User: The landmark of this site is a phenylalanine in a loop between two strands of the target, a DUF1934 domain-containing protein from Bombilactobacillus. The binder is an antibody Fv, with a VH and a VL chain, each numbered sequentially.
Target sequence: MERNAQNVQVHLKTQVVQDGEINNYHVDQAGEVVRLGDKLYIRYQEAPAEQENENVKVIVKIDSDNQISIKRKVGNNLTTNMVFNQLAEQNFDYQTAFGALKLVSRTKKLNVLVAKAPFSGQIDLDYSLHSGDNLIGDYKLQLIFS
Starting VH and VL: VH: EVQLVESGGGLIQPGGSLRLSCAASGFKLMSYDMSWVRQAPGKGLEWVSVIFAFGLKSYADSVKGRFTISRDNSKNTLYLQMSSLRAEDTAVYYCARDNTYSFLYWGQGTMVTVSS VL: DIQMTQSPFTLSASVGDRVTITCRASQSISNYLNWYQQKPGKAPKLLIYAASSLQSGVPSRFSGSESGTDFTLTISSLQPEDFATYYCQQSFGGQATFGQGTKVEIK

This is the structural model for those sequences.
């Protein structure tokens, strides 16, 4: 655990448009924010579980004004490290029971606002995911921590 | 407690259509990758289809173009829409939750019989 | 496609025996291999994941190992409740993931 971790409440909302359907997803969880150099990490459990290999853990890294990443783990197993860059498409892998998928993110909008004392902030991210030339869906994500 | 309960199986004629349901409880269905796996009477297990948490769908070659996997997150329910059914689709159909590298939770299955 | 060849198809053993079931992948799949147990009329149950990791609640008499593309499930001392069919399942590449199964019959 980082010495300077600050406890926060994480509010995440995602609107997902897939195959003509709109689905909304939200998380309200206690979490932590850690600053390491010029990078900021927001850590929380998305789906707590009794079994270690079932916990869904998320780390959101604010890398720069133009880039964030979202890492997901189930237990100790890395499912994905999704990368979102406002200036360029990003390639990443998604691990499944059937192997790794090669995915592409295309970022439409990325706004990051962070207050330094106390650490609080907001991420607004609009993106699409693709597998090869195929659109998987459009996503609007808002994460607030305070 | 994690539970998966399949329903919608039955007897159908070749060329017919049927929709299977899998009601999930004890977890958010959209937070996990979900699969259908089938087993013909007296035979082994055959993976059929997956829907990923992020929405991608994938299908075994034997069912591409005939089956559609979907979900309704507000009902926490997974679906398999089957059409152009054939005798070789006769099987028990299980839904299963992906735990990144493995299928940890399974329903008890629903039987689909395709017969003239 | 990755082919999983499981052997033997049927195995007879006595209570207390050491039982070994093998699964061969047609190409390297790293440790992306699982073992399931299925009893008649029941859904499969995960025993081993990542080739050798024991799933929670599974008795320690079950173990998994790998050598190259050969994977083994071992039951160190067979119990009456271990009568079942066992399946390997590769988690490396997207189709044809299950072995054909090994039916373990108690002598």
């Amino acid at each position: 655990m980082e010495r300077n971790a600050q406890n926060v409440q994480v509010h995440l909302k995602t609107q997902v448009v897939q195959d003509g359907e709109i689905n909304n997803y939200h998380v309200d969880q206690a979490g932590e924010v850690v600053r390491l150099g010029d990078k900021l990490y927001i850590r929380y459990q998305e789906a707590p579980a009794e079994q270690e290999n079932e916990n869904v853990k998320v780390i959101v890294k604010i890398d720069s004004d133009n880039q964030i990443s979202i890492k997901r783990k189930v237990g100790n197993n890395l499912t994905t490290n999704m990368v979102f860059n406002q200036l360029a498409e990003q390639n990443f892998d998604y691990q499944t029971a059937f192997g790794a998928l090669k995915l592409v993110s295309r970022t439409k909008k990325l706004n990051v606002l962070v207050a330094k004392a106390p650490f609080s902030g907001q991420i607004d991210l609009d993106y699409s995911l693709h597998s090869g030339d195929n659109l998987i869906g459009d996503y609007k994500l808002q994460l607030i921590f305070s | 407690e994690v539970q998966l309960v399949e329903s919608g199986g039955g007897l159908i004629q070749p060329g017919g259509s049927l929709r299977l349901s899998c009601a999930a409880s004890g977890f958010k269905l959209m937070s996990y990758d979900m699969s259908w796996v089938r087993q013909a009477p007296g035979k082994g297990l055959e993976w059929v289809s997956v829907i990923f948490a992020f929405g991608l769908k994938s299908y075994a070659d034997s069912v591409k173009g005939r089956f559609t996997i979907s979900r309704d997150n507000s009902k926490n329910t997974l679906y398999l829409q089957m059409s152009s059914l054939r005798a070789e689709d006769t099987a028990v159909y299980y839904c299963a939750r992906d735990n990144t590298y493995s299928f940890l939770y399974w329903g008890q299955g629903t039987m689909v019989t395709v017969s003239s | 496609d990755i082919q999983m060849t499981q052997s033997p198809f049927t195995l007879s053993a006595s209570v207390g025996d050491r039982v070994t079931i093998t699964c061969r992948a047609s190409q390297s799949i790293s440790n992306y291999l699982n073992w399931y147990q299925q009893k008649p009329g029941k859904a499969p149950k995960l025993l081993i994941y990542a080739a050798s990791s024991l799933q929670s609640g599974v008795p320690s008499r079950f173990s998994g190992s790998e050598s190259g593309t050969d994977f083994t499930l071992t039951i160190s001392s067979l119990q009456p409740e271990d009568f079942a069919t066992y399946y390997c399942q590769q988690s490396f590449g997207g189709q044809a993931t299950f072995g054909q199964g090994t039916k373990v019959e108690i002598k």
How does the Fv meet that phenylalanine?

Reply: It is the target's F98. W47, V50 and F103 of VH pack against it, while the VL backbone at G93 and G94 hydrogen-bonds to it. Nearby, the target offers a greasy patch (L101, L103, L129, I136) and acidic residues (E46, E52, E54). The structures and binding effects discussed here are all model predictions, so experiments could show something different.

User: Take K to T at position 28 of VH with S to G at position 91 of VL. What happens?

Reply: K28, in CDR-H1, has no steady contact. S91, in CDR-L3, packs on the target's A97 and shares a backbone hydrogen bond with G99. The double mutant is predicted to be advantageous and becomes the working design. G91 sits only loosely by the loop, but VL Y32 now hydrogen-bonds to Q95 and packs on G99, and VH F52 reaches F98. Perhaps losing the small polar side chain lets the loop settle closer, though the pair was not separated.

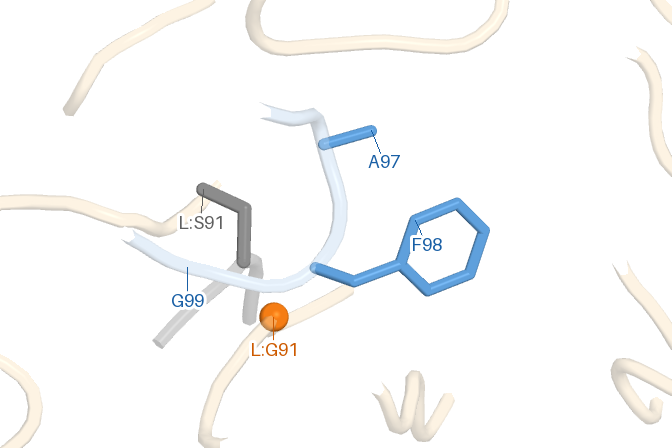
S to G at position 91 of VL, near target residues A97, F98 and G99; the old side chain is gray, the new one orange and the target blue. Each close-up shows one of several predicted models, with close polar atoms joined by dashes; a bond that most other predictions lack is treated as absent in the text.

User: Next, in VH, D to L at position 33 and L to Y at position 56?

Reply: D33 hydrogen-bonds to the target's Y94, and L56 packs on I136. Predicted affinity is lower for this mutant, so the working design stays. L33 turns to T96 and F98, while Y56 keeps I136 and adds L101 and a backbone hydrogen bond to Q18. Leucine cannot replace aspartate's hydrogen bond, which may be the cost, but either substitution could be responsible.

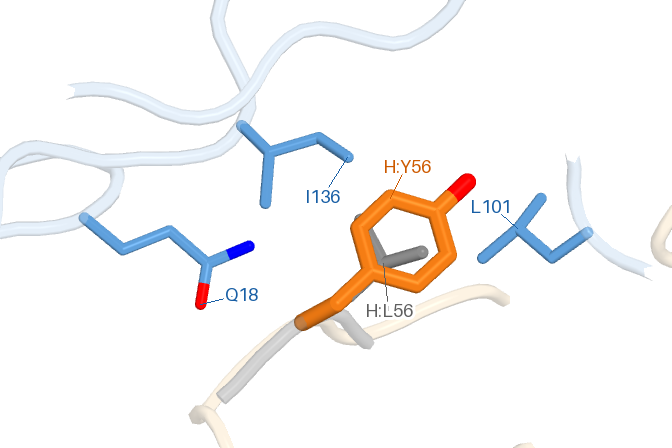
L to Y at position 56 of VH, with target residues Q18, L101 and I136.

User: What about L to I at position 56 of VH, with Y to R at position 32 of VL?

Reply: L56 packs on I136; VL Y32 hydrogen-bonds to Q95 and packs on G99. The pair is predicted to be tolerated, with no real change, and is not carried forward. I56 still covers I136. R32 keeps both of the tyrosine's contacts and adds a hydrogen bond to the backbone of T96. Elsewhere, VH Y32 loses its hydrogen bond to the backbone of E54, so gains and losses may offset.

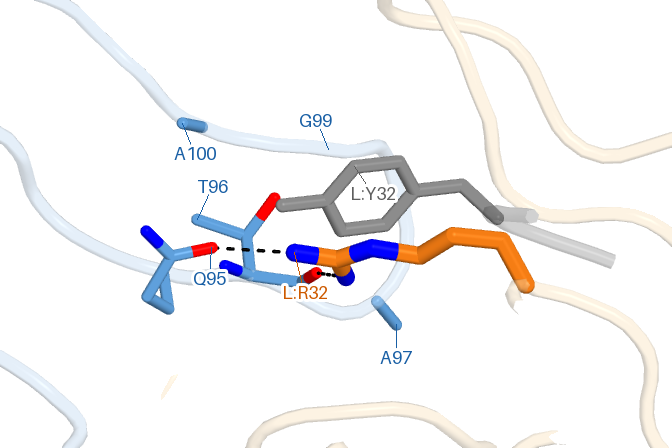
Y to R at position 32 of VL, with target residues Q95, T96, A97, G99 and A100.

User: Could F to W at position 54 of VH, plus G to S at position 94 of VL, do more?

Reply: F54 packs on Y94, L103, L129 and I136, and its backbone hydrogen-bonds to Y139. G94 shares a backbone hydrogen bond with F98. Together the substitutions are predicted to weaken binding, and the working design is kept. W54 holds every old contact and adds L101, but the backbone hydrogen bonds from VL G94 and F92 to F98 disappear. That loss may matter more than the extra ring, though the pair hides which change is at fault.

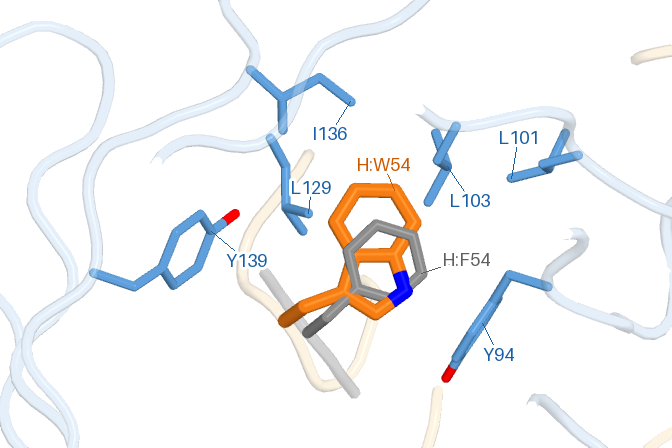
F to W at position 54 of VH, with target residues Y94, L101, L103, L129, I136 and Y139.

User: In CDR-H3, how do T to N at position 100 and Y to F at position 101 fare?

Reply: T100 packs on N77 and Q95, hydrogen-bonds to T79 and pairs backbone to backbone with A97. Y101 packs on N77. Predicted affinity falls, and neither substitution is kept. N100 now hydrogen-bonds to R72 and to the backbone of Q95, while F101 packs on N77 and T79. The new polar contacts apparently don't repay the lost links to T79 and A97.

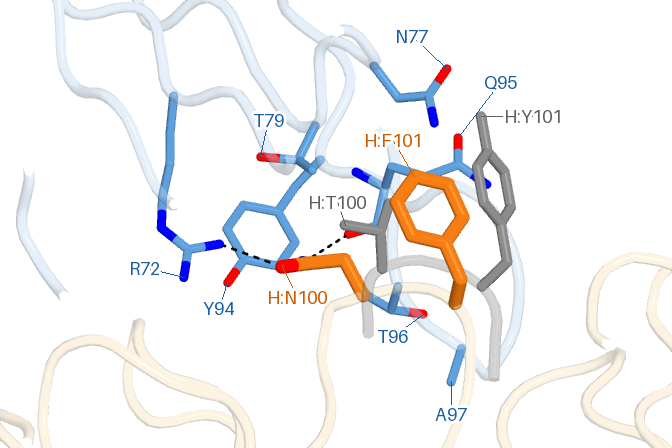
T to N at position 100 and Y to F at position 101 of VH, with target residues R72, N77, T79, Y94, Q95, T96 and A97.

User: And R to H at position 97 of VH with A to Y at position 96 of VL?

Reply: R97 lies loosely beside E54, and VL A96 packs on F98. This mutant is predicted to be severely damaging and is dropped. H97 touches nothing steadily; Y96 still packs on F98, but VL loses its hydrogen bonds from Y32 to Q95 and from G93 to F98. A bulky tyrosine may crowd the loop, and histidine is a weaker positive partner for E54; the two effects cannot be told apart.

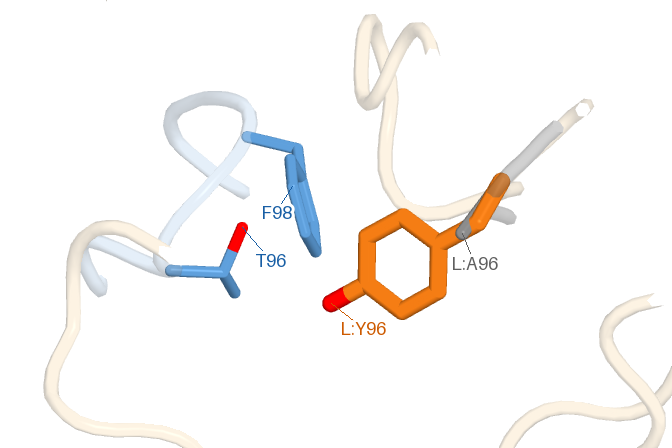
A to Y at position 96 of VL, with target residues T96 and F98.

User: Try F to Y at position 52 of VH, again with Y to R at position 32 of VL.

Reply: F52 packs on T96, F98 and L101, and VL Y32 has the Q95 and G99 contacts described before. Predicted affinity is essentially unchanged, so the working design stands. Y52 packs on the same three residues, and R32 again adds the T96 backbone. Both sites seem to accept the swap, at least as a pair.

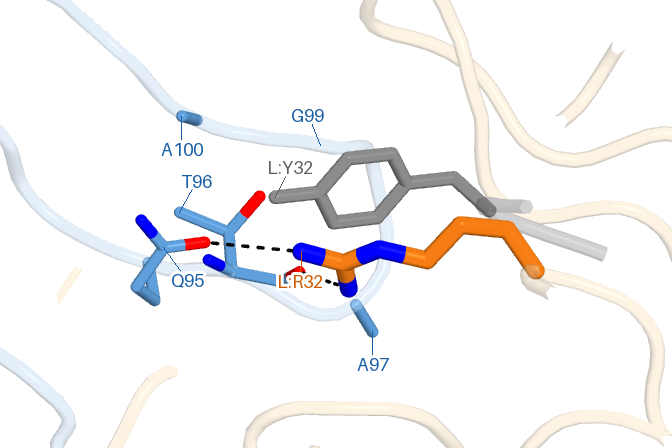
Y to R at position 32 of VL, beside target residues Q95, T96, A97, G99 and A100.

User: Now F to I at position 54 and G to Q at position 55, both in VH?

Reply: F54 fills the greasy patch, and G55 makes a backbone hydrogen bond to Q18. The mutant is predicted to be neither better nor worse, and it is set aside. I54 keeps Y94 and the backbone link to Y139 but loses L103, L129 and I136. Q55 packs on V16 and Y25 and hydrogen-bonds to Y25, which may compensate.

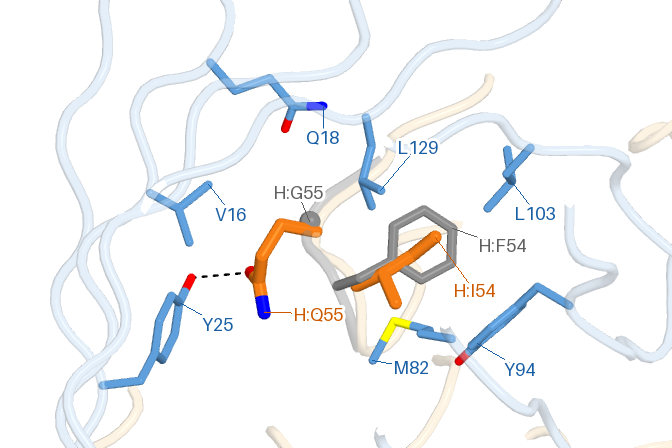
F to I at position 54 and G to Q at position 55 of VH, with target residues V16, Q18, Y25, M82, Y94, L103 and L129.

User: What of M to R at position 30 with F to Y at position 52, both in VH?

Reply: M30 packs on Y25, and F52 on T96, F98 and L101. The pair is predicted to strengthen binding, and both join the working design. R30 still packs on Y25 and Y52 keeps all its partners, while VH Y32 gains V74 and D98 gains T96. Since F52Y looked neutral beside another substitution, R30 may contribute more, but nothing isolates it.

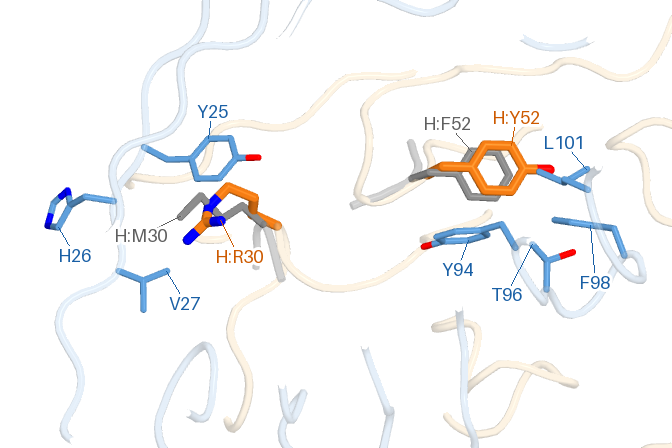
M to R at position 30 and F to Y at position 52 of VH, with target residues Y25, H26, V27, Y94, T96, F98 and L101.

User: Does D to L at position 98 of VH, with F to Y at position 92 of VL, suit the loop?

Reply: D98 packs on T96 and A97 and hydrogen-bonds to the backbone of A97; VL F92 only skims F98. Predicted affinity drops steeply, and the working design is unchanged. L98 packs on F98 instead, while Y92 is no closer than before. Leucine's side chain cannot form the hydrogen bond, a likely part of the loss.

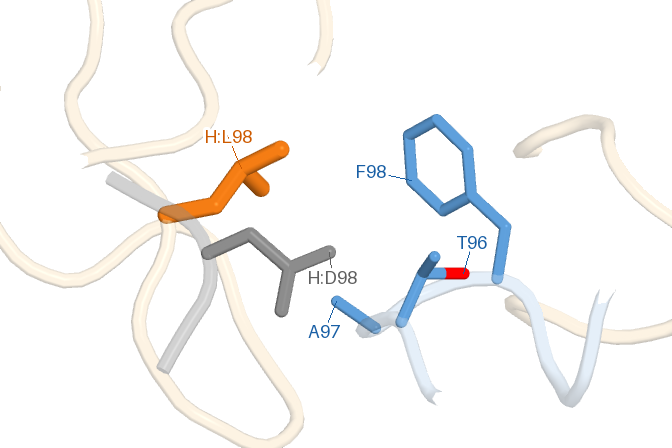
D to L at position 98 of VH, with target residues T96, A97 and F98.

User: How about S to A at position 102 of VH and Q to R at position 95 of VL?

Reply: S102 is only lightly in touch with A97, as is VL Q95 with F98. The two are predicted to be tolerated, with no clear gain, and are not adopted. Neither new residue changes its own contacts. VH K57 gains a salt bridge with E21, while F54 loses L103 and I136, which may balance out.

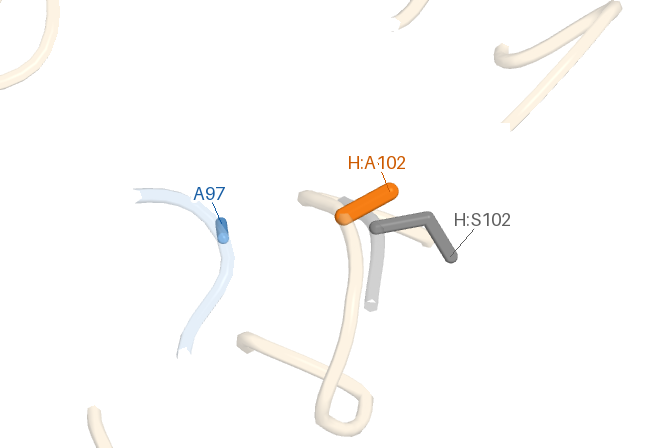
S to A at position 102 of VH, with target residue A97.

User: And an aromatic at position 98 of VH, D to F, with G to F at position 91 of VL?

Reply: D98 has the same contacts as before, and VL G91 rests lightly near A97 and F98. The mutant is predicted to be highly damaging and is rejected. Both new rings pack on A97, and the VH ring also meets the target's F98, but the whole pose shifts and D33 loses its hydrogen bond to Y94. Two large rings may simply be too much bulk here.

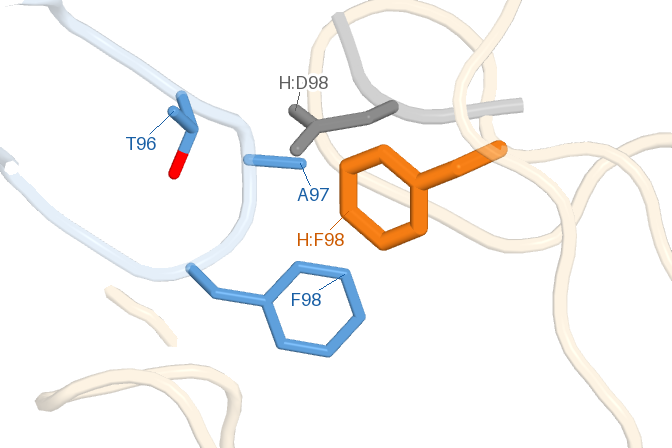
D to F at position 98 of VH, with target residues T96, A97 and F98.

User: Consider A to I at position 53 of VH, with Q to R at position 95 of VL.

Reply: A53 barely reaches R72 and Y94, and VL Q95 lies at the edge of F98. Predicted affinity rises, and both substitutions enter the working design. I53 packs on R72 and Y94, and VH R97 forms a salt bridge with E54; R95 makes no new contact. The larger greasy side chain probably helps by covering more surface, though R95 cannot be excluded.

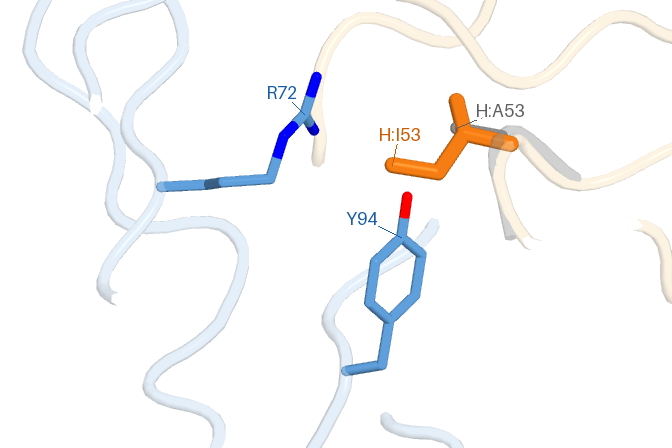
A to I at position 53 of VH, with target residues R72 and Y94.

User: Does L to I at position 56 of VH, with Y to R at position 32 of VL, behave the same in this new background?

Reply: L56 packs on I136, and VL Y32 now packs only on G99. This time the pair is predicted to weaken binding, so it is left out. I56 keeps I136; R32 hydrogen-bonds to Q95 and the backbone of T96 but gives up G99. The contacts don't clearly explain why the result differs from the earlier one.

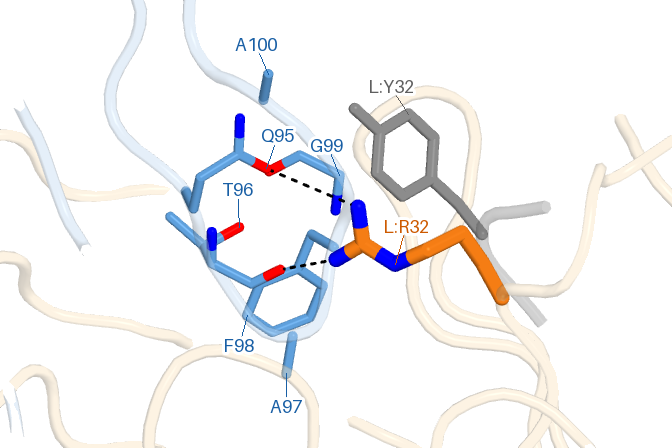
Y to R at position 32 of VL, with target residues Q95, T96, A97, F98, G99 and A100.

User: And S to T at position 31 of VH with R to N at position 95 of VL?

Reply: S31 hydrogen-bonds to E46, and its backbone to R72; VL R95 stays at the fringe of F98. Predicted affinity decreases, and the working design holds. T31 packs on E46 without the hydrogen bond, though the backbone link to R72 survives. N95 is as peripheral as R95. The lost hydrogen bond is a plausible cause, not an isolated one.

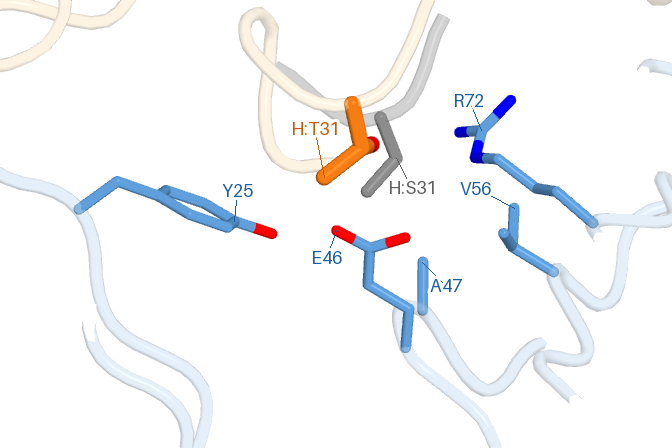
S to T at position 31 of VH, with target residues Y25, E46, A47, V56 and R72.

User: Which design is best overall?

Reply: The one carrying T28, R30, Y52 and I53 in VH, and G91 and R95 in VL. Its predicted affinity is much higher than that of the starting design.
Final VH and VL: VH: EVQLVESGGGLIQPGGSLRLSCAASGFTLRSYDMSWVRQAPGKGLEWVSVIYIFGLKSYADSVKGRFTISRDNSKNTLYLQMSSLRAEDTAVYYCARDNTYSFLYWGQGTMVTVSS VL: DIQMTQSPFTLSASVGDRVTITCRASQSISNYLNWYQQKPGKAPKLLIYAASSLQSGVPSRFSGSESGTDFTLTISSLQPEDFATYYCQQGFGGRATFGQGTKVEIK

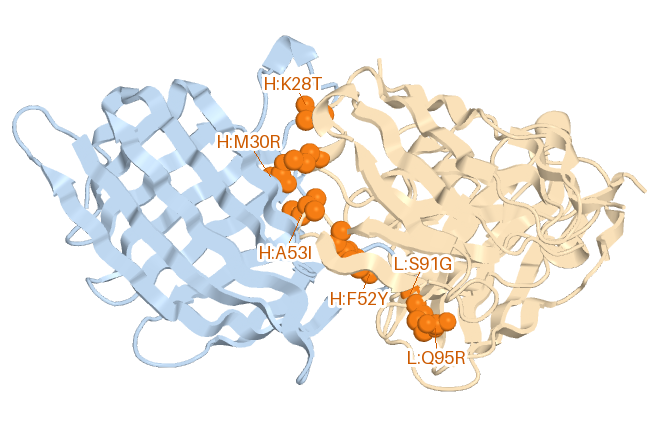
The whole final complex, with the target pale blue, the binder pale orange and the side chains that differ from the start as orange spheres.

User: So what does this target want from a binder?

Reply: The predictions favor a close fit around the loop from T96 to G99. On VH, position 98 wants aspartate, for the backbone of A97: both mutants that replaced it, with leucine or phenylalanine, fell sharply, though each carried a second substitution. Position 52 takes either aromatic, F or Y, against F98. On VL, small residues look safest at 91 and 96, since the mutants with large rings there did badly.

Beside the loop, VH 53 favors a greasy isoleucine over R72 and Y94, and 54 a hydrophobic side chain in the patch, where tryptophan brought no benefit. Leucine at 56 is worth keeping over I136. Polar partners matter too: D33 for Y94, S31 for E46, T100 for T79, and a positive R97 facing E54. R30 suits Y25.

What to avoid is bulk against the loop, and greasy replacements for hydrogen-bonding residues. Arginine at VL 32 adds hydrogen bonds but never a predicted gain. Because substitutions came in pairs, most of these preferences remain tentative.